The target is a DNA-binding response regulator from Muribaculaceae.

Target sequence: MRVHKVGLLLSSPLLTSGLHDTLLRAHGLNIIDITERTTPESYTQRVSAESPSLMIVDPFTAHYCPVDVPSMLLTTCQVPDNVRDGHVAIASIYDSTESIVSKIRTFVNPSATGGDQRGSDLSPRERDVIMHIVKGLSNKEIAAQMNVSVNTVMTHRRNIASKLEIHSPAGLTIFAIATGMVKIDEVAI

Starting binder: SEKEEIRKELKDMLYSYQAKSEKYKAELNRLFGRDGKKYKETSREFEAMKKDIHDRFEAKRNMLN

Backbone model:
């Protein structure tokens, strides 16, 4: 099993300790704290020397990360598109531990998730709803299939739209194929 | 019929997308940990391709009413 080196370069020692402890429990990750025994003048050099598979940075430390090392931005707020485009993923300090680990695993093994980070937040019920939508079922049919009310189906659809930022059946179809949720022969056209 | 041809075209778009998606995923896996700049560039290309396919698929699907 391949072990992936993940570097931490965060401006908060508390977040560094918490995330380090969290990631040590994740199988297949080797965690390096770049700030340990290193002065800011040497951060970029150390990141280059360690050559991690992924850096986790915040808005105050992101500029230390060399362009050729992929990085995940850990933030508390929305970021401009040009900042977002400079990172392989964005995470919030308010995200669950499971969500952050899932985003890291999506990056290190993109073929397992189709490379779409947004799918990691979907519940099993939400995944079922997407599959039924893509197969052409109406809200009433989905509700019957899942043994829930139509209002429950509509709540799931709103949550899906919020999580994926996808508001059309066409978009959900593309997403479902990319993530391996359905086969093309199952898609209602 | 005309609608049947549109549906076939839509299915062909999905198969083409799936094939391209597999190539992008393989390239991203190859680049991981070896070339972060190329990884970021390839990831952007993949997202751009997904958006392009989404827009074309939606437009064509709307022709079915």

All structures and binding outcomes here are computed predictions, not measurements.

The first trial puts L14->P into the binder's first helix, and the variant is predicted to bind worse. Neither version has a reliable placement on the target, so contacts cannot say why, though proline tends to disrupt helices. The starting design remains the baseline.

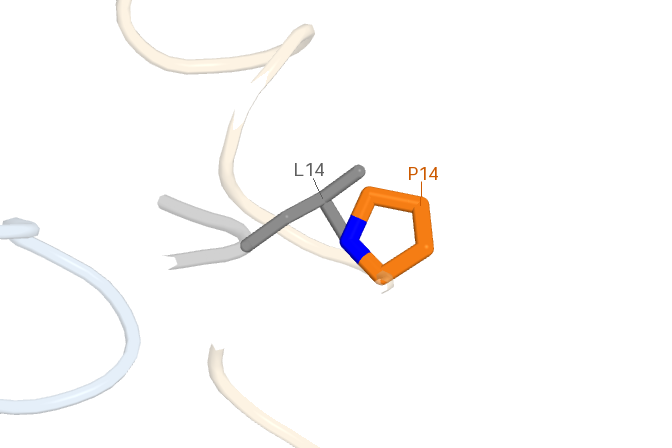
L14->P, with the old side chain gray and the new one orange; target residues, blue in these close-ups, are too distant to appear here. These views use one predicted model apiece and draw its polar contacts as dashes; the discussion ignores those that don't recur across predictions.

Pairing L14->V with F57->R also gives worse predicted binding. There is still no dependable complex to inspect. Both replacements give up hydrophobic surface, one on each helix, but their effects cannot be separated.

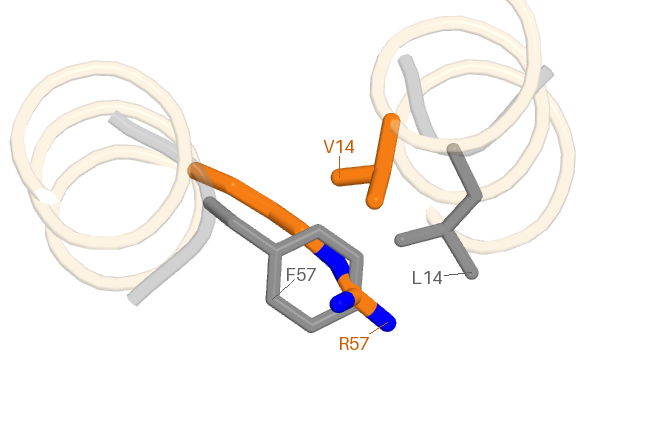
L14->V and F57->R, with no target residue near enough to draw.

With H54->Y, in the second helix, the design is predicted to bind about the same. Its position on the target is uncertain with either ring, and the baseline keeps histidine.

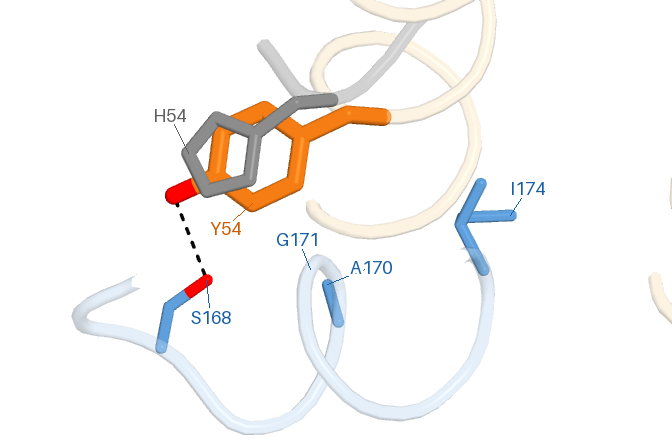
H54->Y beside target S168, A170, G171 and I174.

Next come N29->L in the first helix and D35->T in the loop, together predicted to bind worse. The pair removes an amide and a negative charge, but without a settled placement the cause is unclear.

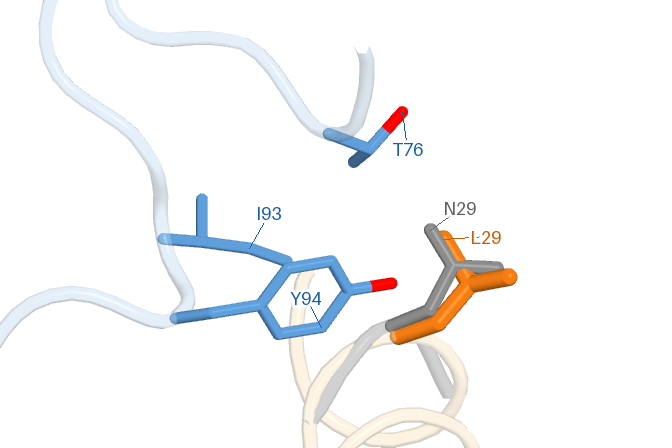
N29->L near target T76, I93 and Y94.

R61->W, in the second helix, is predicted to bind far better and becomes the baseline. The binder now has a well-defined placement, with W61 against target P169 and A170. A broad, rigid ring probably suits these small nonpolar residues better than a flexible, charged arginine.

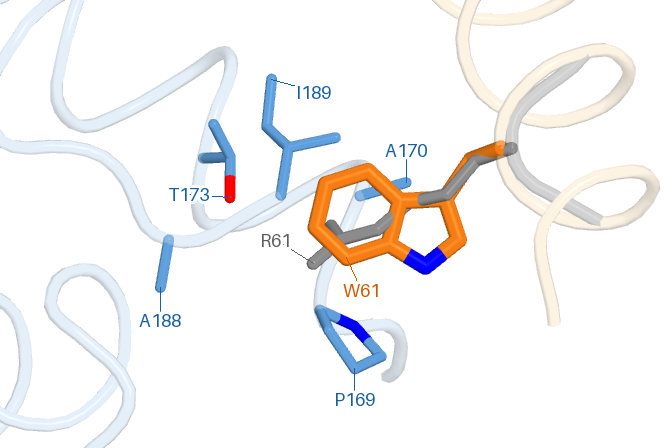
R61->W among target P169, A170, T173, A188 and I189.

Adding K25->L to the first helix makes predicted binding far worse. Binder K25 rests against target G114 and hydrogen-bonds to the backbone of target A178, whereas the variant cannot be reliably placed. Leucine's side chain cannot make that bond, which may matter in this baseline's arrangement.

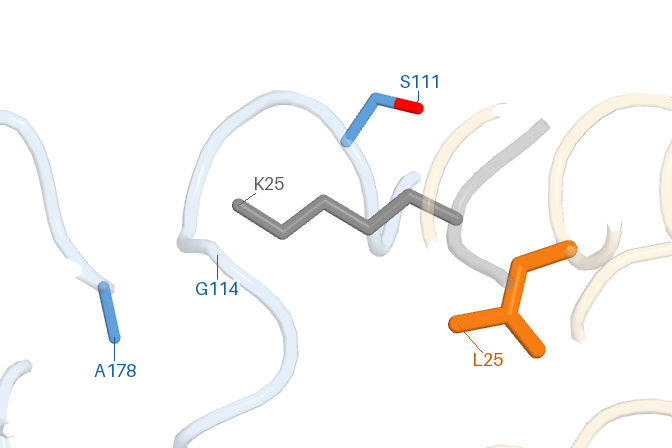
K25->L overlaid on the baseline complex, near target S111, G114 and A178.

R7->D, early in the same helix, is also predicted to bind far worse. Arginine lies against target I189 and hydrogen-bonds to its backbone, while aspartate hardly reaches it. The binder shifts, its K25 losing the bond to target A178 and its L64 leaving target I189. A short, acidic side chain seems a poor substitute for a long hydrogen-bond donor.

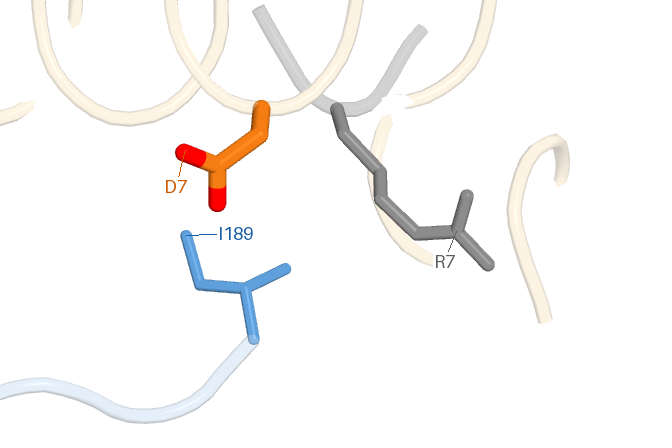
R7->D next to target I189.

The combination of R7->Y and N29->H is predicted to bind worse. Tyrosine keeps the contact with target I189 but loses the backbone bond. Binder N29 only grazes target P110 and S111, and histidine grazes just P110. Although binder L14 gains target I177 and binder W61 gains target I189, the missing bond may outweigh both; this pair cannot isolate the cause.

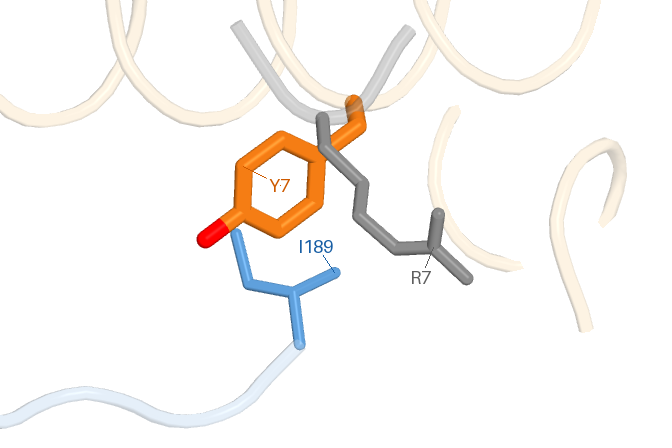
R7->Y alongside target I189.

Predicted binding is worse with L14->M and E58->N too. Methionine extends leucine's contact with target I184 to I177 and V187. On the second helix, however, E58 hydrogen-bonds to target S168 and touches target A170, and the shorter asparagine only skims them. Binder F32 also loses target F107 and V108. These losses plausibly exceed anything methionine adds.

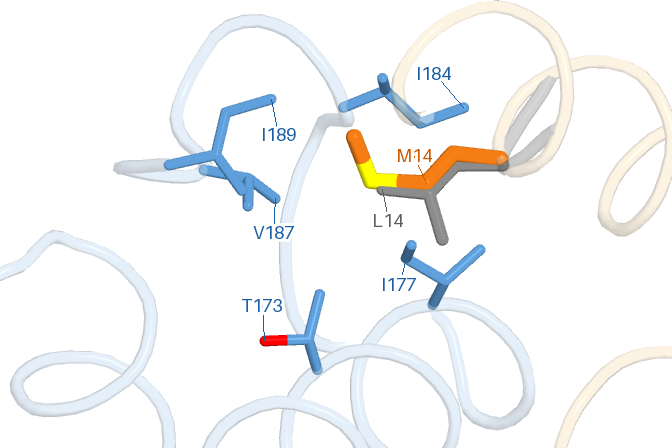
L14->M among target T173, I177, I184, V187 and I189.

L10->S, in the first helix, is predicted to bind far worse. Leucine sits against target I189, and with serine no convincing complex forms. A small polar group probably cannot provide the hydrophobic cover that isoleucine needs.

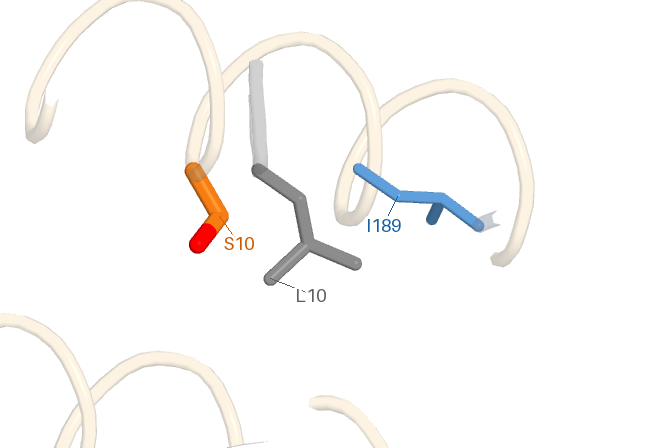
L10->S overlaid on the baseline complex, beside target I189.

When L10->S comes with L64->P, predicted binding is again far worse. Both leucines touch target I189, one from each helix, and the variant has no reliable placement. Serine alone already causes a large loss, so any extra cost from proline is unknown.

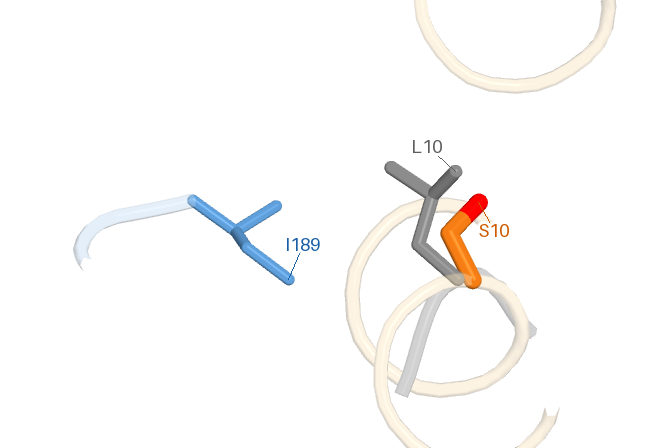
L10->S from the double replacement, overlaid on the baseline complex near target I189.

On its own, R7->L is predicted to bind worse. Leucine still meets target I189, and binder W61 joins it there, but the backbone hydrogen bond disappears. Taken with aspartate and tyrosine, this suggests that position 7 benefits from both packing and hydrogen bonding, with packing alone limiting the loss.

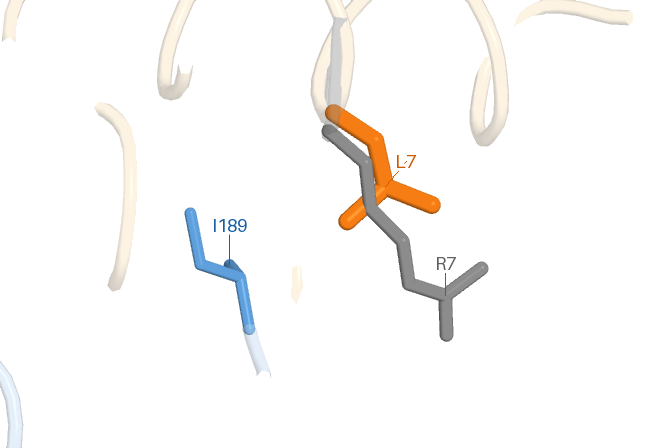
R7->L beside target I189.

K40->I, in the second helix, is predicted to bind better and joins W61 in the baseline. Lysine touches target V88, while isoleucine settles against target D68, V69 and P70. Binder N29 gains target P110 and binder Y39 gains target P70. The added packing appears to outweigh binder F32 losing target V108 and binder R34 approaching the similarly charged target R2.

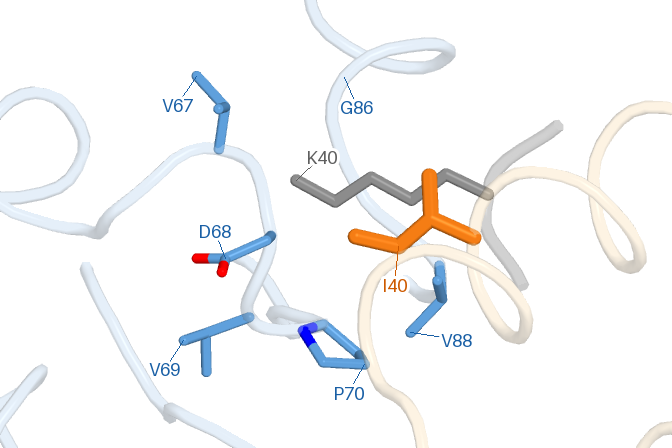
K40->I near target D68, V69, P70 and V88.

Together, K25->L and Y39->F give better predicted binding, and both are carried forward. Binder K25 now touches only target G114, and leucine adds target P110. In the second helix, phenylalanine keeps tyrosine's contacts with target P70, V88 and F107, a nonpolar patch with little apparent need for a hydroxyl. Binder R44 and K50 gain hydrogen bonds to the backbones of target D85 and G115, respectively, while binder F57 loses target T173.

Neither replacement can take sole credit. Unlike in the earlier K25->L trial, though, lysine has no bond to target A178 to give up, which may explain why leucine is now tolerated.

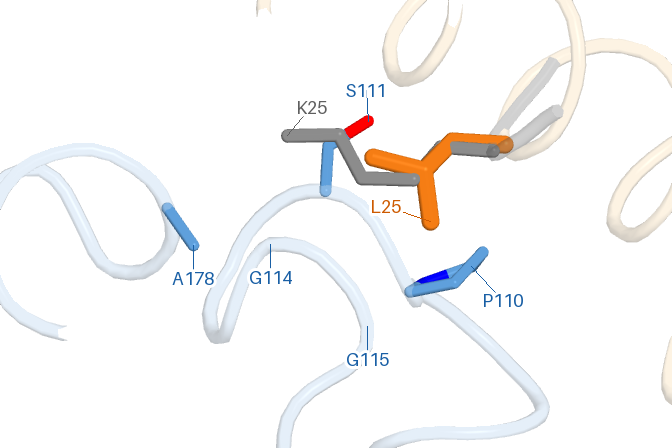
K25->L among target P110, S111, G114, G115 and A178.

Tried on this baseline, H54->Y is predicted to bind far worse. Histidine rests on target I174, and tyrosine reaches target G171 as well, but the binder shifts. Its F57 regains target T173, while its L25 loses target P110 and G114 and its N29 loses target P110. The larger ring may pry apart a fit that did not yet exist when this replacement first made little difference.

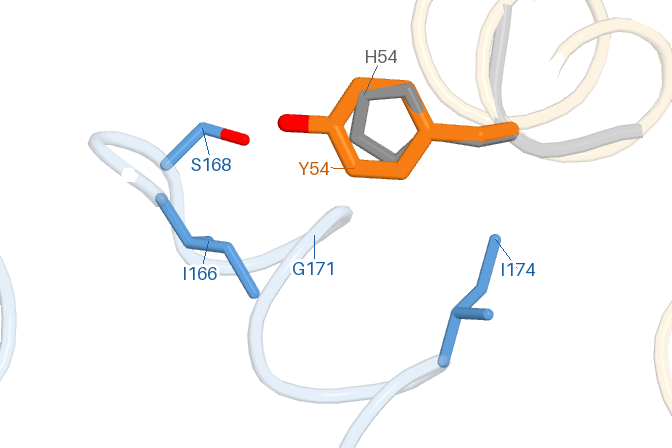
H54->Y near target I166, S168, G171 and I174.

With F39->L, the design is predicted to bind worse. Leucine retains target P70 and F107 but loses V88. Contacts rearrange elsewhere too: binder F32, for example, trades target L54 for V108, and binder K37 takes over from I40 at target D68. An aromatic ring probably spans this patch better, since phenylalanine and tyrosine both reach across it.

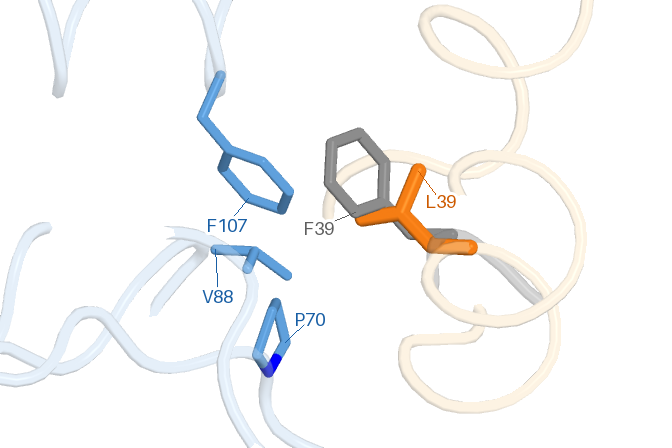
F39->L beside target P70, V88 and F107.

S21->R in the first helix and I53->F in the second are together predicted to bind better, and both are kept. Serine only brushes target G114, whereas arginine hydrogen-bonds to its backbone and leans on target A178. Isoleucine has no consistent target contact, but phenylalanine reaches target I174. Binder Q18 also gains packing and a backbone bond at target I177, although some contacts go, including binder K50's bond to target G115. Longer reach may help at either position, but the contributions are not separated.

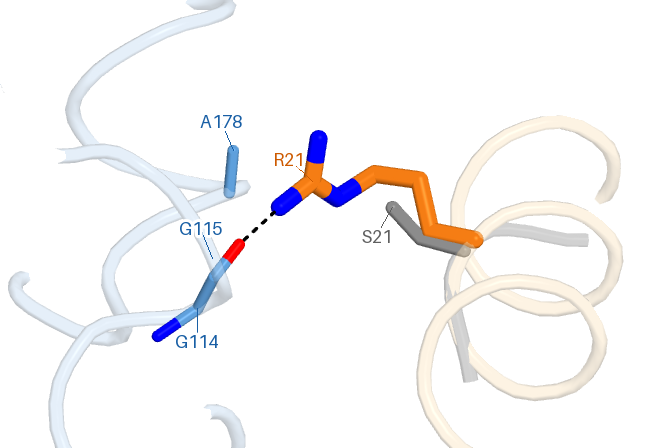
S21->R near target G114, G115 and A178.

The best design overall carries S21->R, K25->L, Y39->F, K40->I, I53->F and R61->W. It has a confidently modelled interface and is predicted to bind far better than the start.

Final binder: SEKEEIRKELKDMLYSYQAKREKYLAELNRLFGRDGKKFIETSREFEAMKKDFHDRFEAKWNMLN

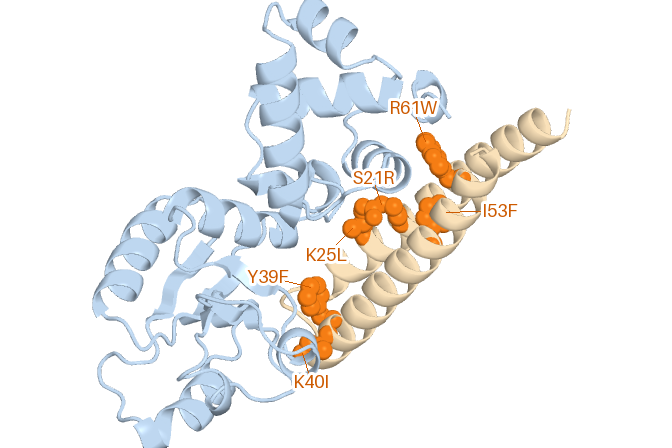
The final complex, with the target pale blue, the binder pale orange and side chains that differ from the start as orange spheres.

Against this target, the predictions favor broad hydrophobic packing supported by hydrogen bonds, mostly to the target's backbone. The clearest gains come from tryptophan at binder position 61, against target P169 and A170, and isoleucine at position 40, against target D68, V69 and P70. Around target I189, they favor leucine at binder position 10 and arginine at position 7, which both packs and donates a hydrogen bond. Binder position 39 suits an aromatic ring spanning target P70, V88 and F107.

Support for binder R21, L25, F53 and E58 is less direct, because it comes from paired replacements. Their contacts suggest a long donor at 21, nonpolar side chains at 25 and 53, and a partner for target S168 at 58, though leucine at 25 depends on the surrounding design. The predictions argue against short polar or acidic side chains beside target I189, proline within the binder's first helix, and tyrosine in place of binder H54, where an extra local contact comes with losses elsewhere along the interface.